# Fitting a nanobody to a NIPSNAP family protein

The starting design is a 126-residue nanobody that rests on its target, a NIPSNAP family containing protein (possibly a single domain of it), through its CDR3 loop and part of its framework. All structures and binding outcomes here are computer predictions, and none comes from an assay.

Target sequence: MKTIQLRTYTIVDGEFDAFLEWWKEWMPRVRAAAGFGIEFAYAVRESNQFVWAVSIEGDEAAFLELESTYMASEGRAEAFAGVPQRVAVSKVGFVEALA

Starting nanobody sequence: QVQLVESGGGSVQAGGSLRLSCAASGNTSSISDVGWFRQAPGKEREGVAALRVDGGTTYYADSVKGRFTVSLDNAKNTVYLQMNSLKPEDTALYYCAAITRSLTGGRFDPDFYNYWGQGTQVTVSA

Here is the predicted structure of the unmutated complex.
Amino acid sequence: MKTIQLRTYTIVDGEFDAFLEWWKEWMPRVRAAAGFGIEFAYAVRESNQFVWAVSIEGDEAAFLELESTYMASEGRAEAFAGVPQRVAVSKVGFVEALA
Amino acid sequence: QVQLVESGGGSVQAGGSLRLSCAASGNTSSISDVGWFRQAPGKEREGVAALRVDGGTTYYADSVKGRFTVSLDNAKNTVYLQMNSLKPEDTALYYCAAITRSLTGGRFDPDFYNYWGQGTQVTVSA
Repeated sequence: MKTIQLRTYTIVDGEFDAFLEWWKEWMPRVRAAAGFGIEFAYAVRESNQFVWAVSIEGDEAAFLELESTYMASEGRAEAFAGVPQRVAVSKVGFVEALA
Repeated sequence: QVQLVESGGGSVQAGGSLRLSCAASGNTSSISDVGWFRQAPGKEREGVAALRVDGGTTYYADSVKGRFTVSLDNAKNTVYLQMNSLKPEDTALYYCAAITRSLTGGRFDPDFYNYWGQGTQVTVSA
């Protein structure tokens, strides 16, 4: 069973390229080390949006438990150290894969 | 880096009170906002209370407004959550979190928080 969480961000105006550089530097490695897979990651430059999805092999309860461990992890803290929060709007939720 | 450690959790009867503490260490002068979140089994993490360090402005989720109070002791680098009139619905693992540099002023979105504690359990019996 795979659980997938979709993450849709609107980025602070003028911060898009900096956000992408930070994301590419840290998120694939830090998420993988924590036990997440990344299903996709798309930059939607026309609307200043970044859309990506993370996953685990397991149910929603397992996902939420792993997410709690990840949020407090040393690896995540390192990735976010001294980094301005560039996400203006965030929508996060579990989704069903149809394709 | 910043480290956050929660304490003060426990078991209490409905109508009771608890005070949670969040001790911050490391580069604490960089913290602009502190938030309390909670997570019940099988549910998503939700914002409960937040405090902006500069000016001391506080924010509360509707479900706890009037019952919970967040406060800061700068001398101890500690943020408190006073929880009164507790209900069984308040049972959850409670987390402290910090924002080091906010460009948006986000308060209850977990994605805005740079650092998180490990959590402290609060259990409220009927």

Residues are numbered sequentially along each chain, without an antibody numbering scheme. CDR3 residues R101, L103 and F112 lie against a target loop carrying P84, Q85 and V87. The binder's D111 reaches the target's strands, forming a salt bridge with R7 and a hydrogen bond with S90, while Y113 to Y115 meet the helical region around target R76. Framework residues Q39, R45 and Y95 hydrogen-bond to target S68.

Each trial replaces binder residues in the current lead, the best design so far.

## Trial 1

Problem: How does CDR3 respond to L103H, D109R, F112I and Y113F?

Solution: The result is a large predicted loss. Binder L103 and F112 normally pack along the target loop around Q85, and D109 only grazes target S90. A polar histidine and a reversed charge could each disturb this fit, but the variant has no reliable placement, and no single replacement can be blamed.

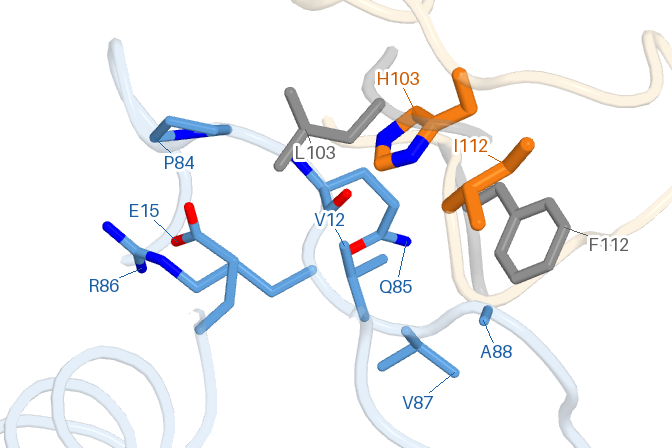
L103H and F112I near target P84, Q85 and V87, overlaid on the earlier pose, with old side chains gray, new ones orange and target residues blue. Only one of the repeated predictions is pictured each time, with dashes for its possible hydrogen bonds; some don't hold up in repeat predictions, and the text doesn't count them.

## Trial 2

Problem: What follows from T100L, D111S, F112W and Y115F, all in CDR3?

Solution: This variant is far inferior by the score. Serine cannot reproduce the salt bridge from binder D111 to target R7, and tryptophan may crowd the space F112 fills beside target Q85 and V87. Both are conjectures, since the four replacements come together and leave the pose uncertain.

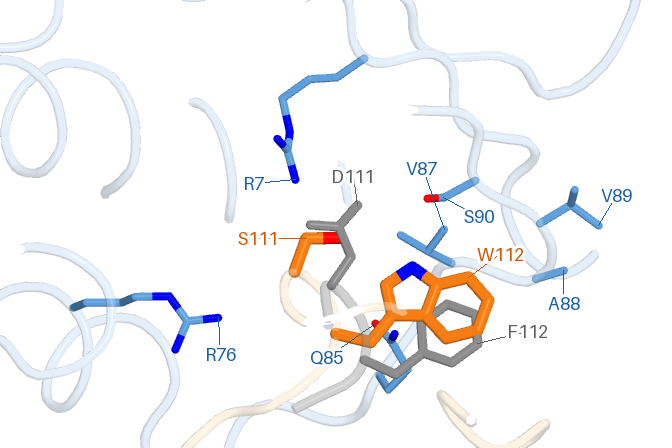
F112W and D111S beside target R7, Q85, V87 and S90.

## Trial 3

Problem: What happens with the CDR3 pair R101Y and L103V?

Solution: A large predicted loss follows. In the current lead, both residues lean on target P84, and L103 also reaches target E15 and Q85. A rigid ring and a shorter, branched side chain may follow this loop less well, though no dependable pose emerges to show it.

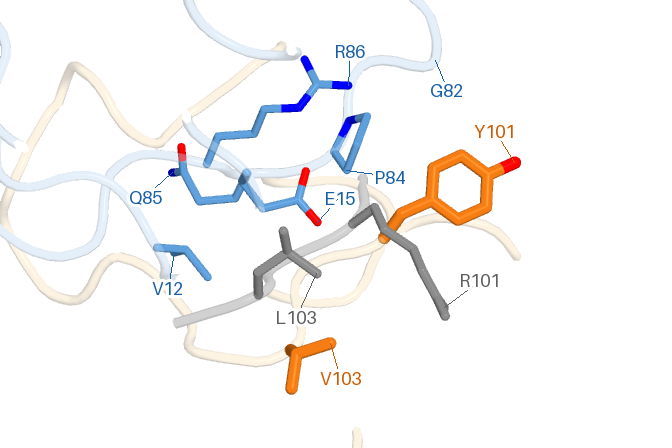
L103V and R101Y near target E15, P84 and Q85.

## Trial 4

Problem: How do T100N, Y113R, N114P and Y115K fare together in CDR3?

Solution: They are much inferior by the score, and the binder's position becomes unclear. Its Y113 and N114 had made backbone hydrogen bonds with target R76. Proline removes a backbone donor and restricts the loop, while two added positive charges near an arginine may compound the trouble.

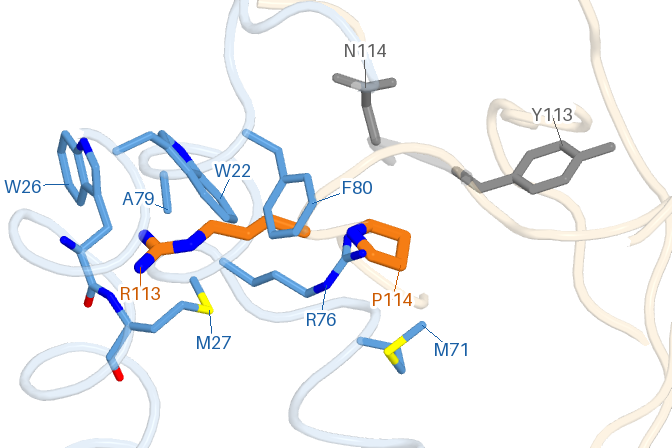
Y113R and N114P overlaid on the earlier pose, near target M71, R76 and F80.

## Trial 5

Problem: What does N114M do on its own in CDR3?

Solution: It brings a large predicted loss. The binder's asparagine hydrogen-bonds to the backbone of target F80 and V83, which methionine's side chain cannot do in the same way. With just this change the model no longer places the binder confidently, suggesting that the small amide is an anchor.

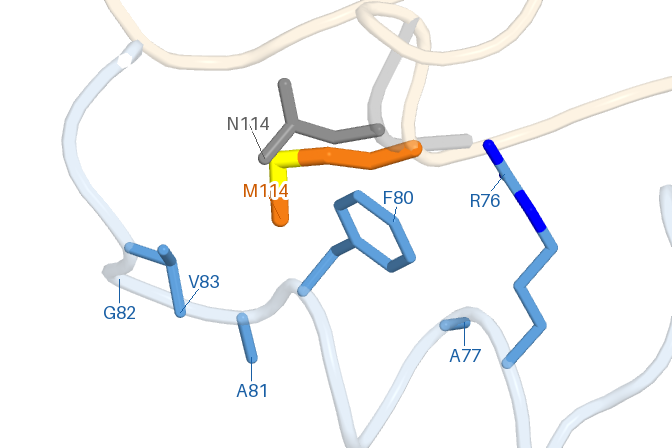
N114M beside target R76, F80 and V83.

## Trial 6

Problem: How does the CDR3 set L103F, D111A, Y113F and Y115R compare with the current lead?

Solution: By the score it is far inferior. Alanine gives up the binder's salt bridge to target R7, arginine replaces a ring resting on target A77, and phenylalanine adds bulk beside target P84. No trustworthy pose remains, and the separate effects are unknown.

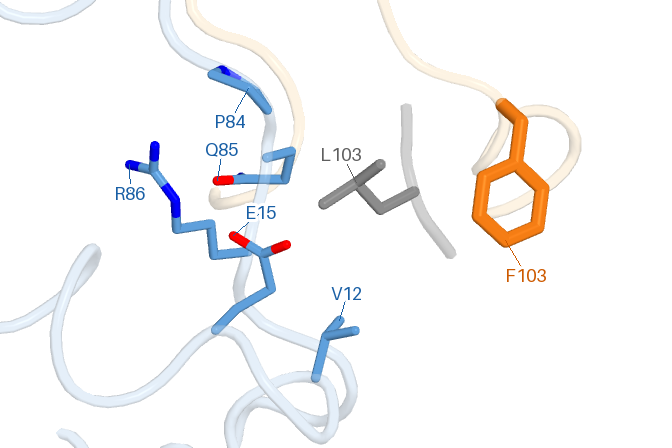
L103F overlaid on the earlier pose, near target E15, P84 and Q85.

## Trial 7

Problem: What is the effect of the single CDR3 replacement D109H?

Solution: The predicted loss is large, with no settled binding position. Binder D109 only brushes target S90, so its contacts do not explain this. Perhaps the histidine ring fits poorly or alters the loop's shape.

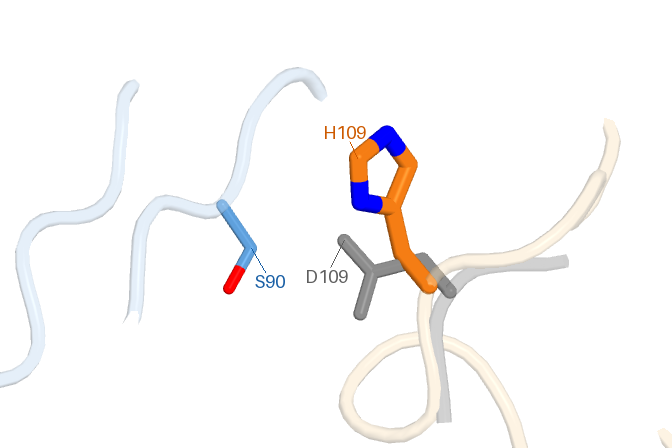
D109H next to target S90.

## Trial 8

Problem: What comes of pairing D33E in CDR1 with D109Q in CDR3?

Solution: The pair gives a large predicted gain and becomes the current lead. Position 33 has no lasting target contact before or after, and Q109 skims target S90 just as aspartate did. Elsewhere, binder D111 gains packing against target Y9, and Q118 takes over from W116 against target A72.

These shifts do not clearly explain the gain, and neither replacement can take sole credit. Since glutamine is accepted here, lost charge alone seems an unlikely explanation for the histidine result.

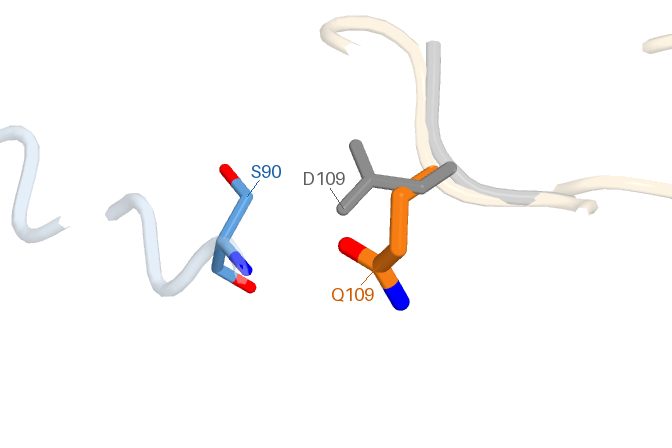
D109Q next to target S90.

## Trial 9

Problem: How does CDR3 take T100V, R101K, Q109D and F112L?

Solution: The variant is superior by the score, and all four replacements carry forward alongside E33. The restored D109 now forms a salt bridge with target R7 and a hydrogen bond with S90. Binder V100 packs against target G82, where threonine only grazed V83. K101 stays on target P84 but lacks the backbone hydrogen bond that R101 had made with Q85. L112 keeps target Q85 and V87 while releasing A88.

In the framework, Y95 loses its bond to target S68, and E44 settles against target L64, close to the like-charged E60. The new salt bridge and nonpolar packing plausibly outweigh the costs, but the gain belongs to the group.

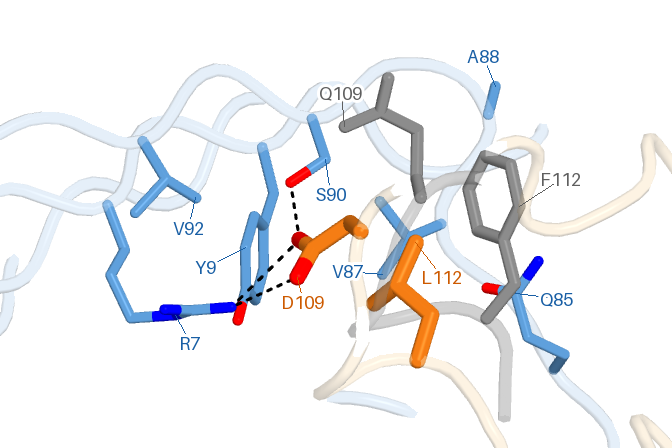
F112L and Q109D among target R7, Q85, V87 and S90.

## Trial 10

Problem: Where does K101I in CDR3 leave the design?

Solution: It produces a large predicted loss. Isoleucine still packs on target P84 and even adds a backbone hydrogen bond with Q85. Farther away, binder D111 loses packing against target R7 and M71, while L103 and W116 gain contacts. The contacts give no clear cause, though this position may prefer the flexibility or charge shared by lysine and arginine.

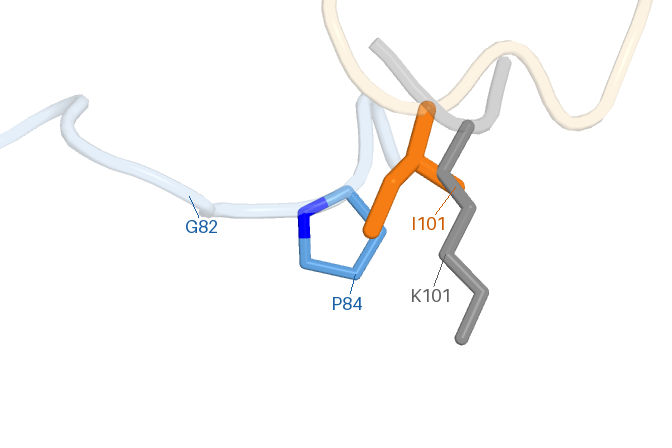
K101I beside target G82 and P84.

## Trial 11

Problem: What results from the neighboring CDR3 replacements N114G and Y115W?

Solution: The pair is far inferior by the score. In the current lead, N114 hydrogen-bonds to the backbone of target F80 and V83, while Y115 rests on target A81 and bonds to the backbone of G82. Glycine removes the amide and tryptophan reshapes the ring, so either could explain why no firm pose is found.

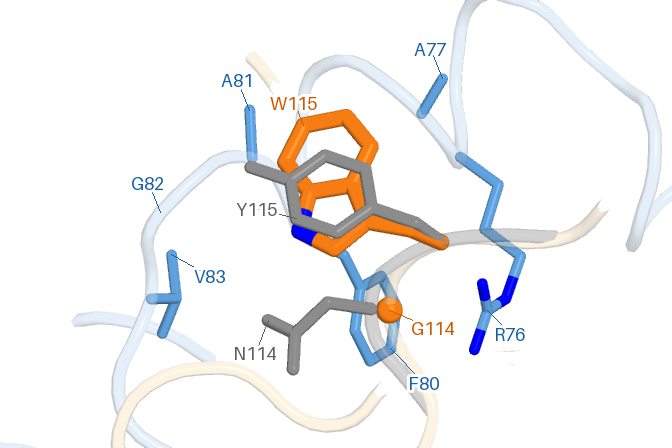
N114G and Y115W overlaid on the earlier pose, near target F80, A81, G82 and V83.

## Trial 12

Problem: What do S102L, G105A, L112F and Y113N do to CDR3?

Solution: Together they cause a large predicted loss, leaving the placement unresolved. Binder S102, G105 and L112 all meet target Q85, the glycine through a backbone hydrogen bond. Extra bulk may distort this close fit, or losing the Y113 ring may matter. Phenylalanine at 112 served in earlier leads, making it a less obvious suspect.

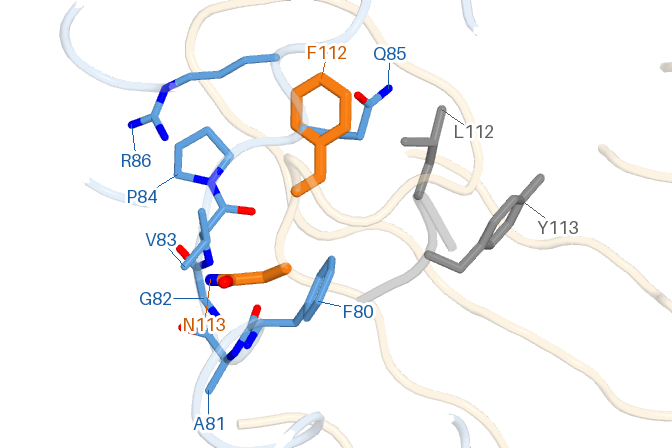
L112F and Y113N overlaid on the earlier pose, with target residues F80 to R86.

## Trial 13

Problem: How does Y115L perform alone in CDR3?

Solution: The score marks it as much inferior. Leucine is hydrophobic, but lacks both the flat ring that lies on target A81 and a hydroxyl to reach the backbone of target G82. The pose becomes unreliable, so nonpolar bulk alone appears insufficient here.

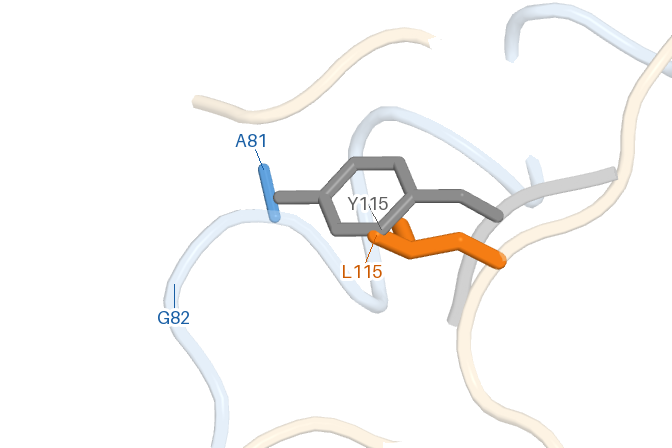
Y115L beside target A81 and G82.

## Trial 14

Problem: What happens when P110E accompanies Y115F in CDR3?

Solution: A large predicted loss results, with no convincing pose. Binder P110 only lightly touches target M71 and R76, but may hold the loop in shape between its two aspartates. Phenylalanine keeps the ring at 115 and drops the hydroxyl. That fits a role for the bond to target G82, although P110E prevents a clean test.

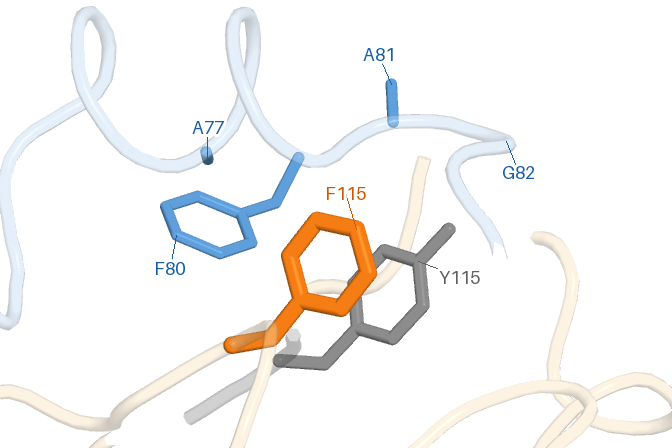
Y115F near target A77, F80, A81 and G82.

## Trial 15

Problem: What does the CDR3 replacement G106A change?

Solution: The score is about level, so the current lead keeps glycine. Alanine packs against target A88, whereas glycine only brushes target Q85, and contact with target V12 passes from binder L103 to T104. There seems to be room for a methyl group, without a clear reward.

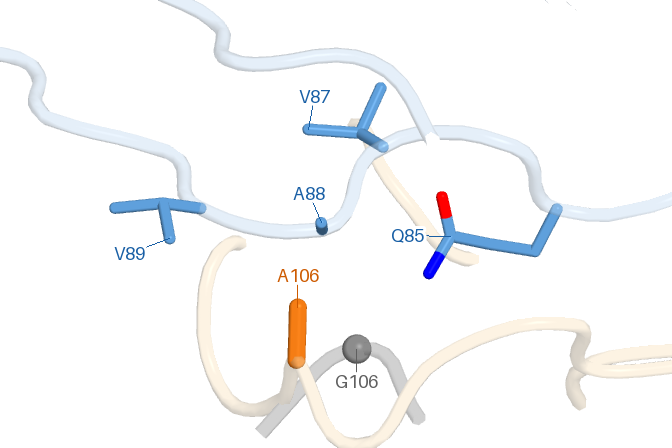
G106A near target Q85, V87 and A88.

## Trial 16

Problem: How does the design respond to R107T in CDR3?

Solution: It shows a predicted gain, and T107 is kept. Neither side chain touches the target consistently, though packing against target M71 shifts from binder D111 to W116. The benefit is probably indirect, perhaps through loop shape or less positive charge facing an arginine-rich site.

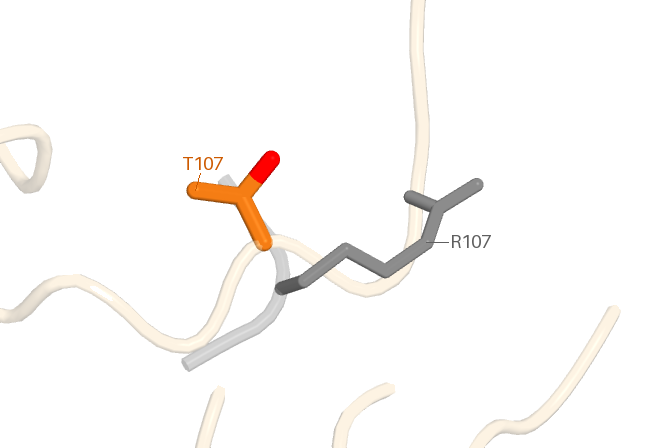
R107T, with no target residue close enough to be drawn.

## The resulting design

The design from trial 16 is the best overall, far superior to the start by the score and with a confidently modelled interface. It carries D33E, T100V, R101K, R107T and F112L, with position 109 back at aspartate.

Final nanobody sequence: QVQLVESGGGSVQAGGSLRLSCAASGNTSSISEVGWFRQAPGKEREGVAALRVDGGTTYYADSVKGRFTVSLDNAKNTVYLQMNSLKPEDTALYYCAAIVKSLTGGTFDPDLYNYWGQGTQVTVSA

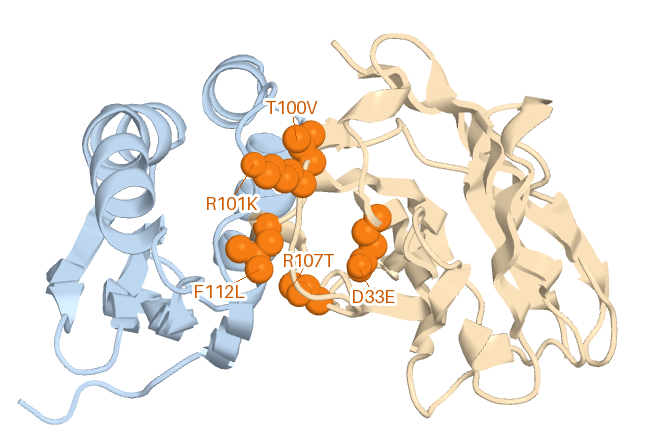
The whole final complex, with the target pale blue, the binder pale orange and side chains that differ from the start as orange spheres.

## What this target wants

The predictions favor acidic side chains facing the target's arginines. Binder D111 forms salt bridges with target R7, R31 and R76, and D109 engages R7 and S90, although glutamine also serves at 109 in one lead.

Along the target's loop, they favor modest nonpolar residues, with V100 on G82 and L112 on Q85 and V87, plus a long basic side chain at 101 over P84. Small polar binder residues add hydrogen bonds, S102 to target Q85 and T104 to the backbone of A88. The target backbone from F80 to V83 is best matched by the binder's N114 amide and Y115 phenol. Binder Y113 holds target R76 through its backbone, while framework Q39 and W116 meet target S68 and M71.

The clearest things to avoid are N114M, Y115L, K101I and D109H, each a large predicted loss on its own. Replacements of D111, Y113 and L103 lose only in combinations, so that warning is less certain. Residues without direct contacts also deserve attention, since trading arginine for threonine at 107 improves predicted binding.